Researcher: How does a small helical protein grip a surface where lysines and arginines sit among hydrophobic side chains and exposed loop backbone? That is the problem this Rieske domain-containing protein from Bacillales poses for an 88-residue minibinder.

The target sequence is: MQEVVCQKDDLQPGEMMESTFGRHSIVVCRSSNGEYYAFMNRCIHQGAPLSKGKLCGAPEPTDNVGEYNFVKEGDILRCPWHGREFDITNKGCMLANEKLKLKDFKVMVEEDNVIVYK

The starting binder is: MSERDRYLDFLDVWAFLWRQVSTNKSDDKEEYEEQRRFLKRAFLKEVEKSGLSKEEVREDLLEELEEEKEEEGLEGKDPEGFLEELFQ

Predicted structure:
């Protein structure tokens, strides 16, 4: 099963959008390096619509108290309700516990089409 | 998106989370249990809004598991455990 879920130009790096795959609501993400990823559009925490969140970076402590640098900017999907964070470039694994992950889908780009596979 | 489509998305995420717990026999069991409780509350609200009976939810779950049995080792899993946990 395969389905075109968006066009390449629908997203810039670091952006995401809601789409559909069959009957599923999905979120399509474009990483900082331009690659496309897709997941169920429901956070495994409380079912929040992930597409209403943000692609951001992962926090990394600095030498200054209370300051953080962000790494992997554009590659971390942050849930809008409670801030759960998932690495879109690592199959949607949660940063706090990599054994928990989003339901992901295989994604390919063919010409201008972004295609999701079951 | 219809209320039924939303309900089915929650059902799918609930089933997917349950699969992650069932395949993981690690020390993280407490965190999985907490996640299930939070998602359960959200899902029960969707069931309540829809007016679905326990049997209707059971039928939807069986259909979902049949469609996904090729992916990851849920073949032969008993959906009654899901239903008991969900409605208790």
């Amino acid at each position: 099963m395969q389905e075109v879920v968006c066009q390449k130009d629908d997203l810039q790096p670091g952006e995401m959008m809601e789409s559909t795959f069959g009957r599923h609501s999905i979120v399509v993400c474009r990483s900082s390096n331009g690659e496309y990823y897709a997941f169920m559009n429901r956070c495994i925490h409380q079912g929040a619509p992930l597409s209403k969140g943000k692609l951001c970076g992962a926090p990394e402590p600095t030498d200054n108290v209370g300051e953080y640098n962000f790494v992997k900017e554009g590659d971390i999907l942050r849930c809008p309700w409670h801030g759960r964070e998932f690495d879109i470039t690592n199959k949607g694994c949660m940063l706090a516990n990599e054994k928990l992950k989003l339901k992901d889908f295989k994604v390919m780009v063919e010409e201008d089409n972004v295609i999701v596979y079951k | 998106m219809s209320e039924r489509d939303r309900y089915l998305d929650f059902l799918d995420v609930w089933a997917f989370l349950w699969r992650q717990v069932s395949t993981n026999k690690s020390d993280d069991k407490e965190e999985y249990e907490e996640q299930r409780r939070f998602l359960k509350r959200a899902f029960l609200k969707e069931v309540e809004k829809s007016g679905l009976s326990k049997e209707e939810v059971r039928e939807d779950l069986l259909e979902e598991l049949e469609e996904e049995k090729e992916e990851e080792g849920l073949e032969g899993k008993d959906p009654e455990g899901f239903l008991e946990e969900l409605f208790q």

Modeller: Every structure and outcome here comes from computational prediction, not from an assay. Each design is compared with the parent sequence, meaning the best one so far.

Researcher: In binder helix 1, F10 rests against target R42 and G47, and F16 against target K101, L102 and K103. Does F10R/F16Y hurt binding?

Modeller: No, predicted binding is essentially unchanged, so the parent sequence stays. R10 has no stable partner and Y16 keeps only target K103. The binder shifts, bringing its W14 against target Q46 and G47, which may compensate.

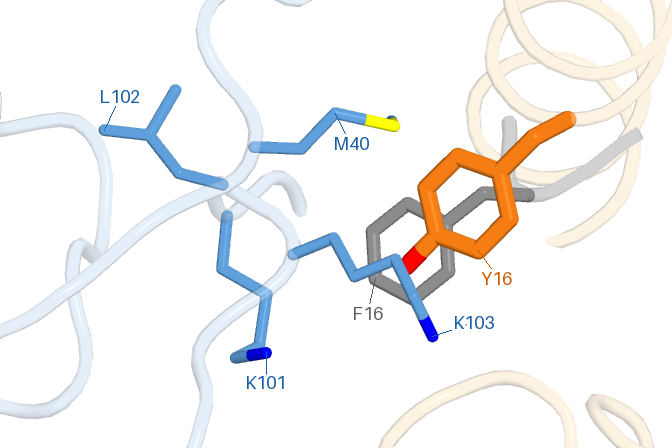
F16Y beside target K101, L102 and K103, with the old side chain gray, the new one orange and target residues blue. Throughout, dashed lines are the polar contacts of just the one model drawn; a bond that most other predictions lack is treated as absent in the text.

Researcher: Further along, binder L17 grazes target L100, and Q20 hydrogen-bonds to the backbone of target K101. True or false: L17Y/Q20L and the parent sequence bind about equally?

Modeller: True, as modelled. Y17 still only grazes that leucine, while L20 loses the hydrogen bond and brushes target I44, K99 and K101. New packing between binder L39 and target I44 may offset the loss.

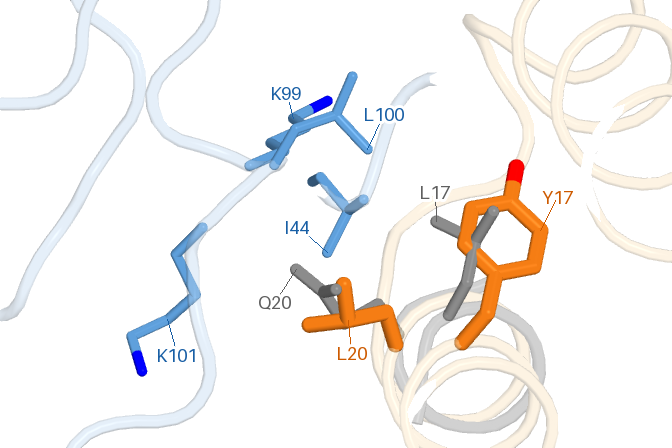
L17Y/Q20L near target I44, K99, L100 and K101.

Researcher: Binder loop residue S26 skims target K99, and F38 in helix 2 lies against target H45 and Q46. Is S26Q/F38Q stronger, weaker or no different?

Modeller: No different, by prediction. Q26 makes no lasting contact. Q38 keeps both of the ring's partners and hydrogen-bonds to them, so a polar side chain seems an even trade here.

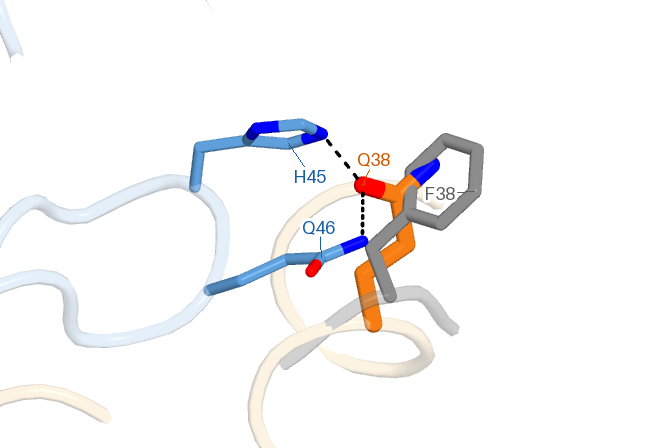
F38Q with target H45 and Q46.

Researcher: F16G removes the binder ring that lies across target K101, L102 and K103. What is the expected outcome?

Modeller: Likely impaired relative to the parent sequence. The binder cannot be placed reliably. Glycine probably forfeits packing against the lysines' hydrocarbon stems, and its flexibility may loosen helix 1.

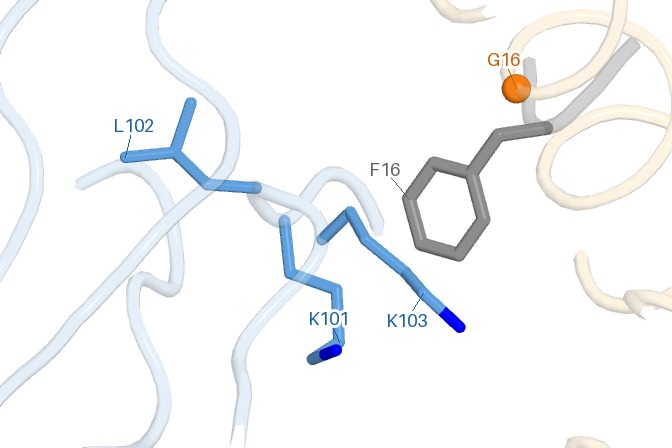
F16G with target K101, L102 and K103.

Researcher: Binder loop residue D28 forms a salt bridge with target K99, and E67 in helix 3 just reaches target K118. Would D28M/E67A make binding worse or better?

Modeller: Neither, in the prediction, so the starting binder remains the parent sequence. A67 has no regular partner, and M28 lies along target K99, perhaps replacing charge attraction with packing.

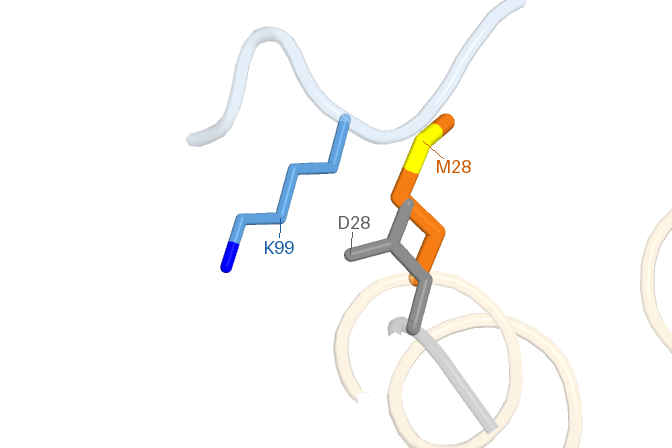
D28M beside target K99, with the old binder laid onto the new pose.

Researcher: D60, in binder helix 3, has no consistent contact with the target. D60Y: keep or toss?

Modeller: Keep; predicted binding improves, and this becomes the parent sequence. Y60 leans on target R23 and hydrogen-bonds to it, plausibly because tyrosine offers arginine both an aromatic face and a hydroxyl. The binder also resettles: its V13 gains target M40, while its L8 leaves target R23.

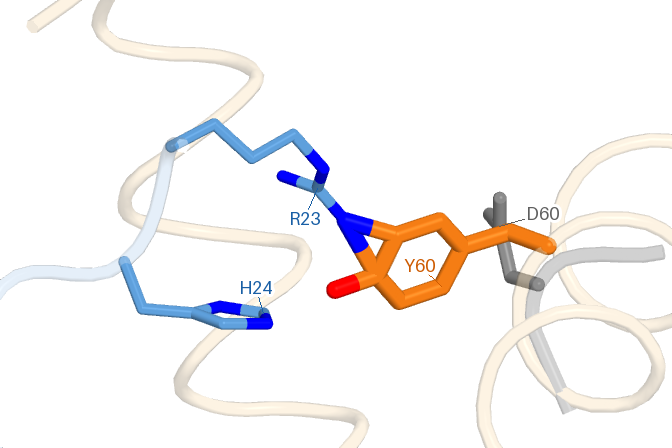
D60Y with target R23 and H24, the old binder laid onto the new pose.

Researcher: Binder F16 now contacts target K101 and K103, and L17 sits against target I44 and L100. Does F16L/L17W hurt binding?

Modeller: Yes, it is predicted to hurt, and no dependable bound arrangement emerges. Leucine may cover the lysines less well, or tryptophan may crowd the target loops; the two changes cannot be separated.

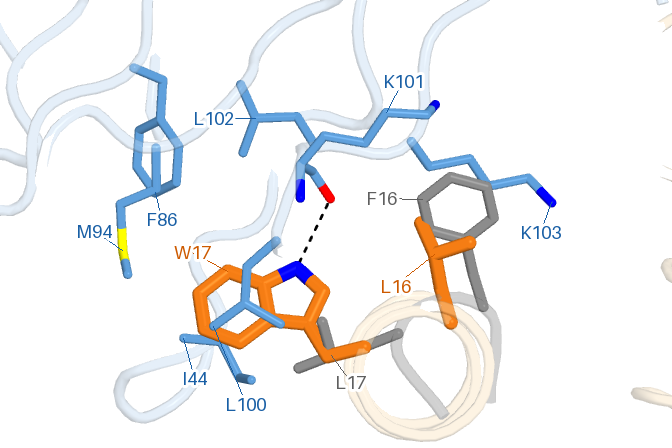
F16L/L17W among target I44, L100, K101 and K103.

Researcher: Binder F10 touches target Q46 and G47, while Y60 holds target R23. My claim is that F10Y/Y60M binds about as well as the parent sequence. True or false?

Modeller: True, they are computed to bind about equally, so F10 and Y60 stay. M60 lets go of the arginine, but Y10 hydrogen-bonds to the backbone of target Q46. In a shifted pose, binder D9 and D12 form salt bridges with target R42 and R23 respectively, possibly balancing the loss.

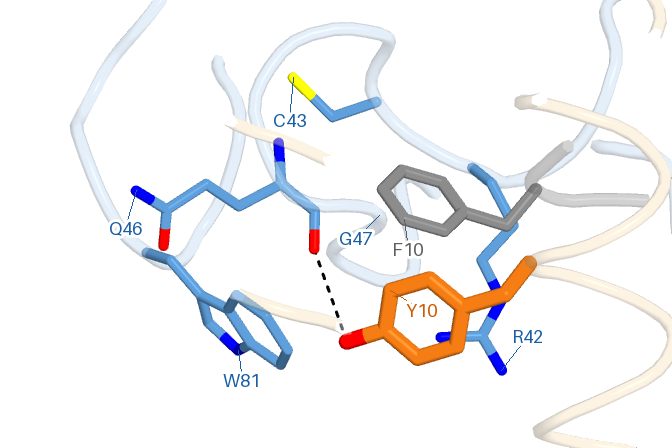
F10Y near target R42, C43, Q46 and G47.

Researcher: In helix 1, binder D5 brushes target R23. Binder D9 contacts target M40 and hydrogen-bonds to target H24 and the S25 backbone. Sort D5E/D9R: stronger, weaker or unchanged?

Modeller: A far weaker binder, by prediction, with no trustworthy placement. I suspect D9R, which puts a long cation where a short hydrogen-bond acceptor sits near target arginines, but D5E could contribute.

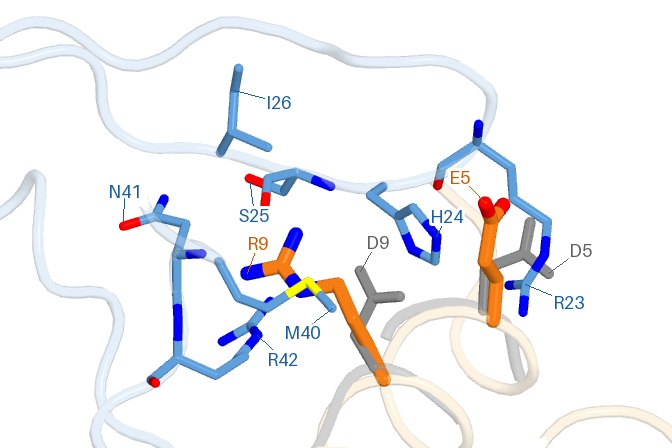
D5E/D9R laid onto the earlier design's pose, near target R23, H24, S25, M40 and R42.

Researcher: D9T/Y60E replaces that same aspartate, along with the tyrosine against target R23. What should I expect?

Modeller: Likely severely impaired relative to the parent sequence, and the binding geometry is uncertain. Threonine may fail to reproduce the carboxylate's hydrogen bonds. Losing Y60 is tolerated in F10Y/Y60M, which points toward position 9, although glutamate at 60 may carry its own cost.

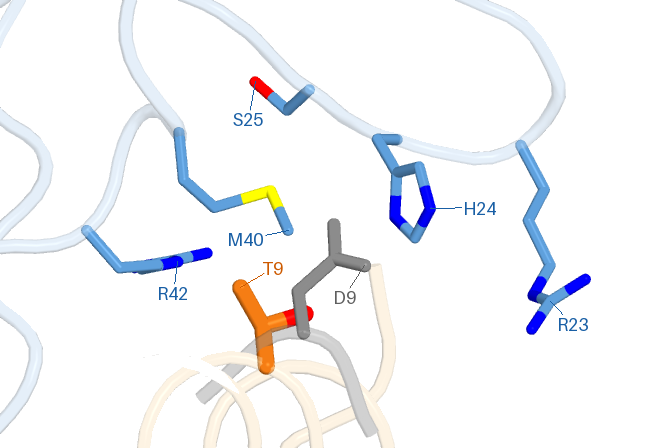
D9T with target R23, H24, S25, M40 and R42.

Researcher: D9R/L17R alters the binder residues facing target H24, S25 and M40, and target I44 and L100. Hypothetically, worse or better?

Modeller: Far worse in the prediction, again without a credible complex. Two more positive charges probably suit this basic surface poorly. All three designs replacing D9 fall sharply, though none changes it alone.

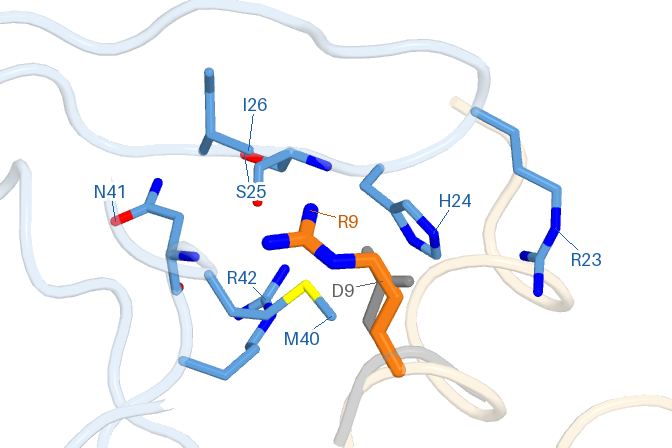
D9R laid onto the earlier design's pose, beside target H24, S25, M40 and R42.

Researcher: In helix 1, binder D12 touches target M40 and pairs with target K103, while L17 still meets target I44 and L100. D12E/L17N: keep or toss?

Modeller: Keep; modelled binding improves greatly, giving a new parent sequence. E12 retains the salt bridge and adds packing against that lysine. N17 stays against target I44 and hydrogen-bonds to the backbone of target K101, so its amide may satisfy an exposed backbone group as leucine cannot. Binder W14 also gains a hydrogen bond to the target I44 backbone.

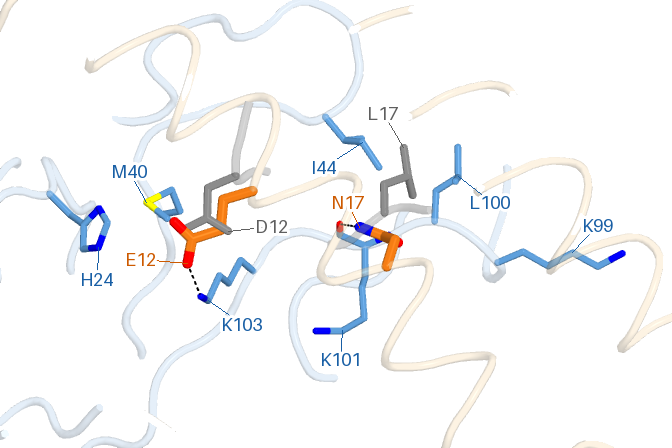
D12E/L17N with target M40, I44, L100, K101 and K103.

Researcher: Binder R6, early in helix 1, presses against the like-charged target R42, and E12 contacts target M40 and K103. Does R6Q/E12D hurt binding?

Modeller: No, it is predicted to help, and both changes carry forward. Q6 still touches target R42, presumably without the repulsion, and D12 keeps the salt bridge to target K103. Restoring aspartate also suggests that N17 drives the previous gain, though it does not prove it.

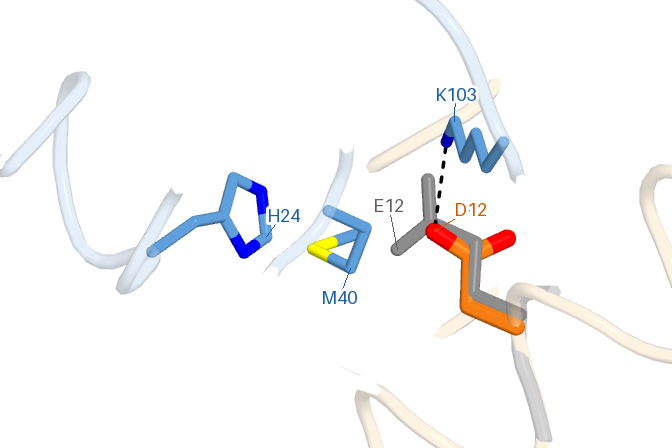
E12D with target H24, M40 and K103.

Researcher: Binder W14 lies against target I44 and bonds to its backbone, and Q35 in helix 2 touches target K99. True or false: W14L/Q35N binds about as well as the parent sequence?

Modeller: False; it is expected to bind better and becomes the parent sequence. L14 hardly reaches target I44, but N35 hydrogen-bonds to target N97 and meets target L100, as binder F38 now does too. The shorter amide may seat helix 2 more snugly, or removing the bulky tryptophan may let it settle.

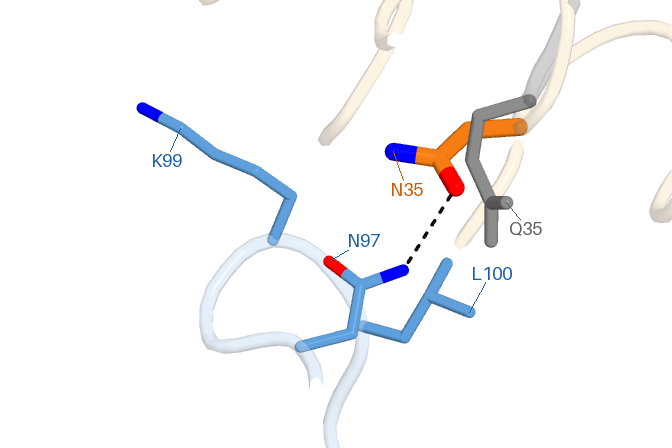
Q35N with target N97, K99 and L100, the old binder laid onto the new pose.

Researcher: Binder F16 rests on target K101 and K103, whereas E33 in helix 2 has no persistent target partner. Where does F16Y/E33Y belong: stronger, weaker or unchanged?

Modeller: Unchanged, as computed, so neither is adopted. Y33 finds no partner either. Y16 keeps the packing and adds hydrogen bonds to target K101 and D104, with no evident benefit.

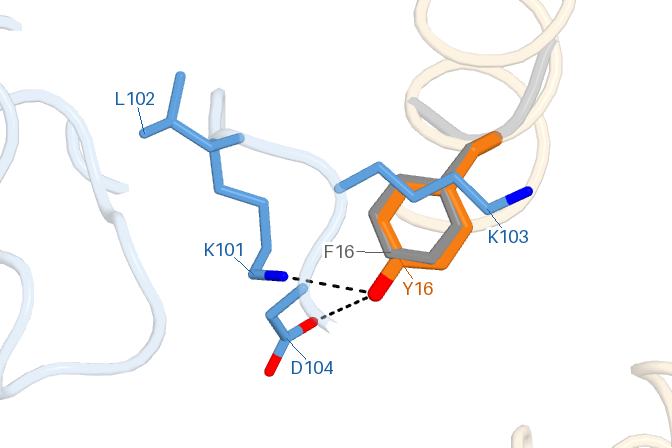
F16Y with target K101, L102, K103 and D104.

Researcher: And the expected outcome of F16Y alone, at the ring lying on those two target lysines?

Modeller: Likely comparable to the parent sequence, which stays. The same hydrogen bonds appear, and may only repay the cost of taking the hydroxyl out of water. Either aromatic ring seems to supply the packing.

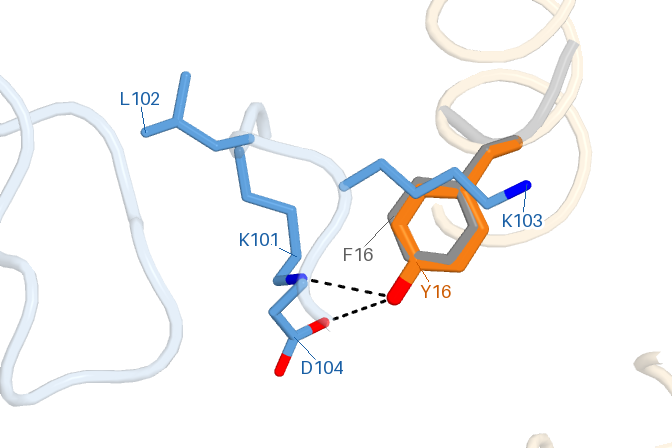
F16Y beside target K101, K103 and D104.

Researcher: F16Y/N35R pairs that change with replacing the binder asparagine that engages target N97 and L100. Would binding be worse or better?

Modeller: Worse, by prediction. Y16 behaves as before, but R35 leaves both partners for target K99, binder F38 loses target L100, and binder L39 loses target I44. Since F16Y alone is neutral, N35R is the likely cause, perhaps through its length and its positive charge beside a lysine.

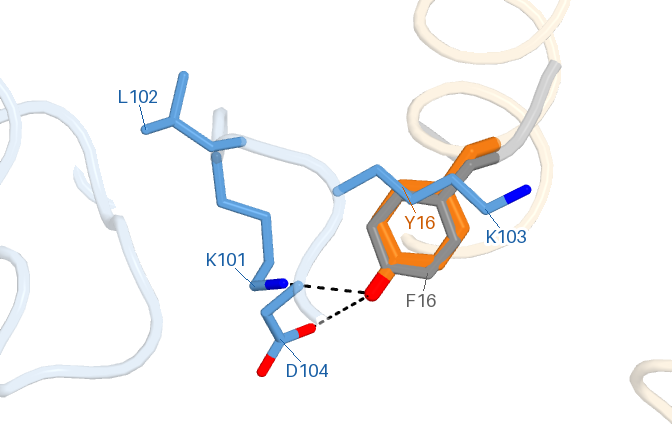
F16Y near target K101, L102, K103 and D104.

Researcher: Which design ranks highest overall?

Modeller: The one carrying R6Q/W14L/L17N/Q35N/D60Y. It is predicted to bind far better than the start, with a confidently modelled interface.

Its sequence is: MSERDQYLDFLDVLAFNWRQVSTNKSDDKEEYEENRRFLKRAFLKEVEKSGLSKEEVREYLLEELEEEKEEEGLEGKDPEGFLEELFQ

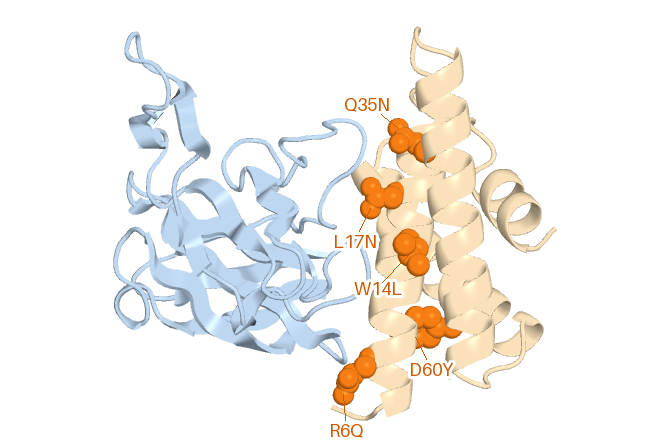
The whole final complex, with the target pale blue, the binder pale orange and side chains that differ from the start as orange spheres.

Researcher: So what does this target want from a binder?

Modeller: The predictions favor an interface built on helix 1. Aspartate at 9 bonds to target H24 and the S25 backbone, and an acid at 12 pairs with target K103. Binder F10 and V13 cover target I44 and its surroundings, an aromatic ring at 16 lies on target K101 and K103, and asparagine at 17 reaches the K101 backbone.

In helix 2, they favor a short amide at 35 for target N97, with binder F38 and L39 against target L100. In helix 3, tyrosine at 60 meets target R23, while binder E64, E67 and E68 pair with target K118, and E68 with target K103 as well.

They disfavor glycine at 16, the F16L/L17W pair, and designs that replace D9 or put arginine at 17 or 35. A neutral residue also seems preferable at 6, opposite target R42. Several of these preferences rest on paired changes, and extra hydrogen bonds alone do not ensure better predicted binding.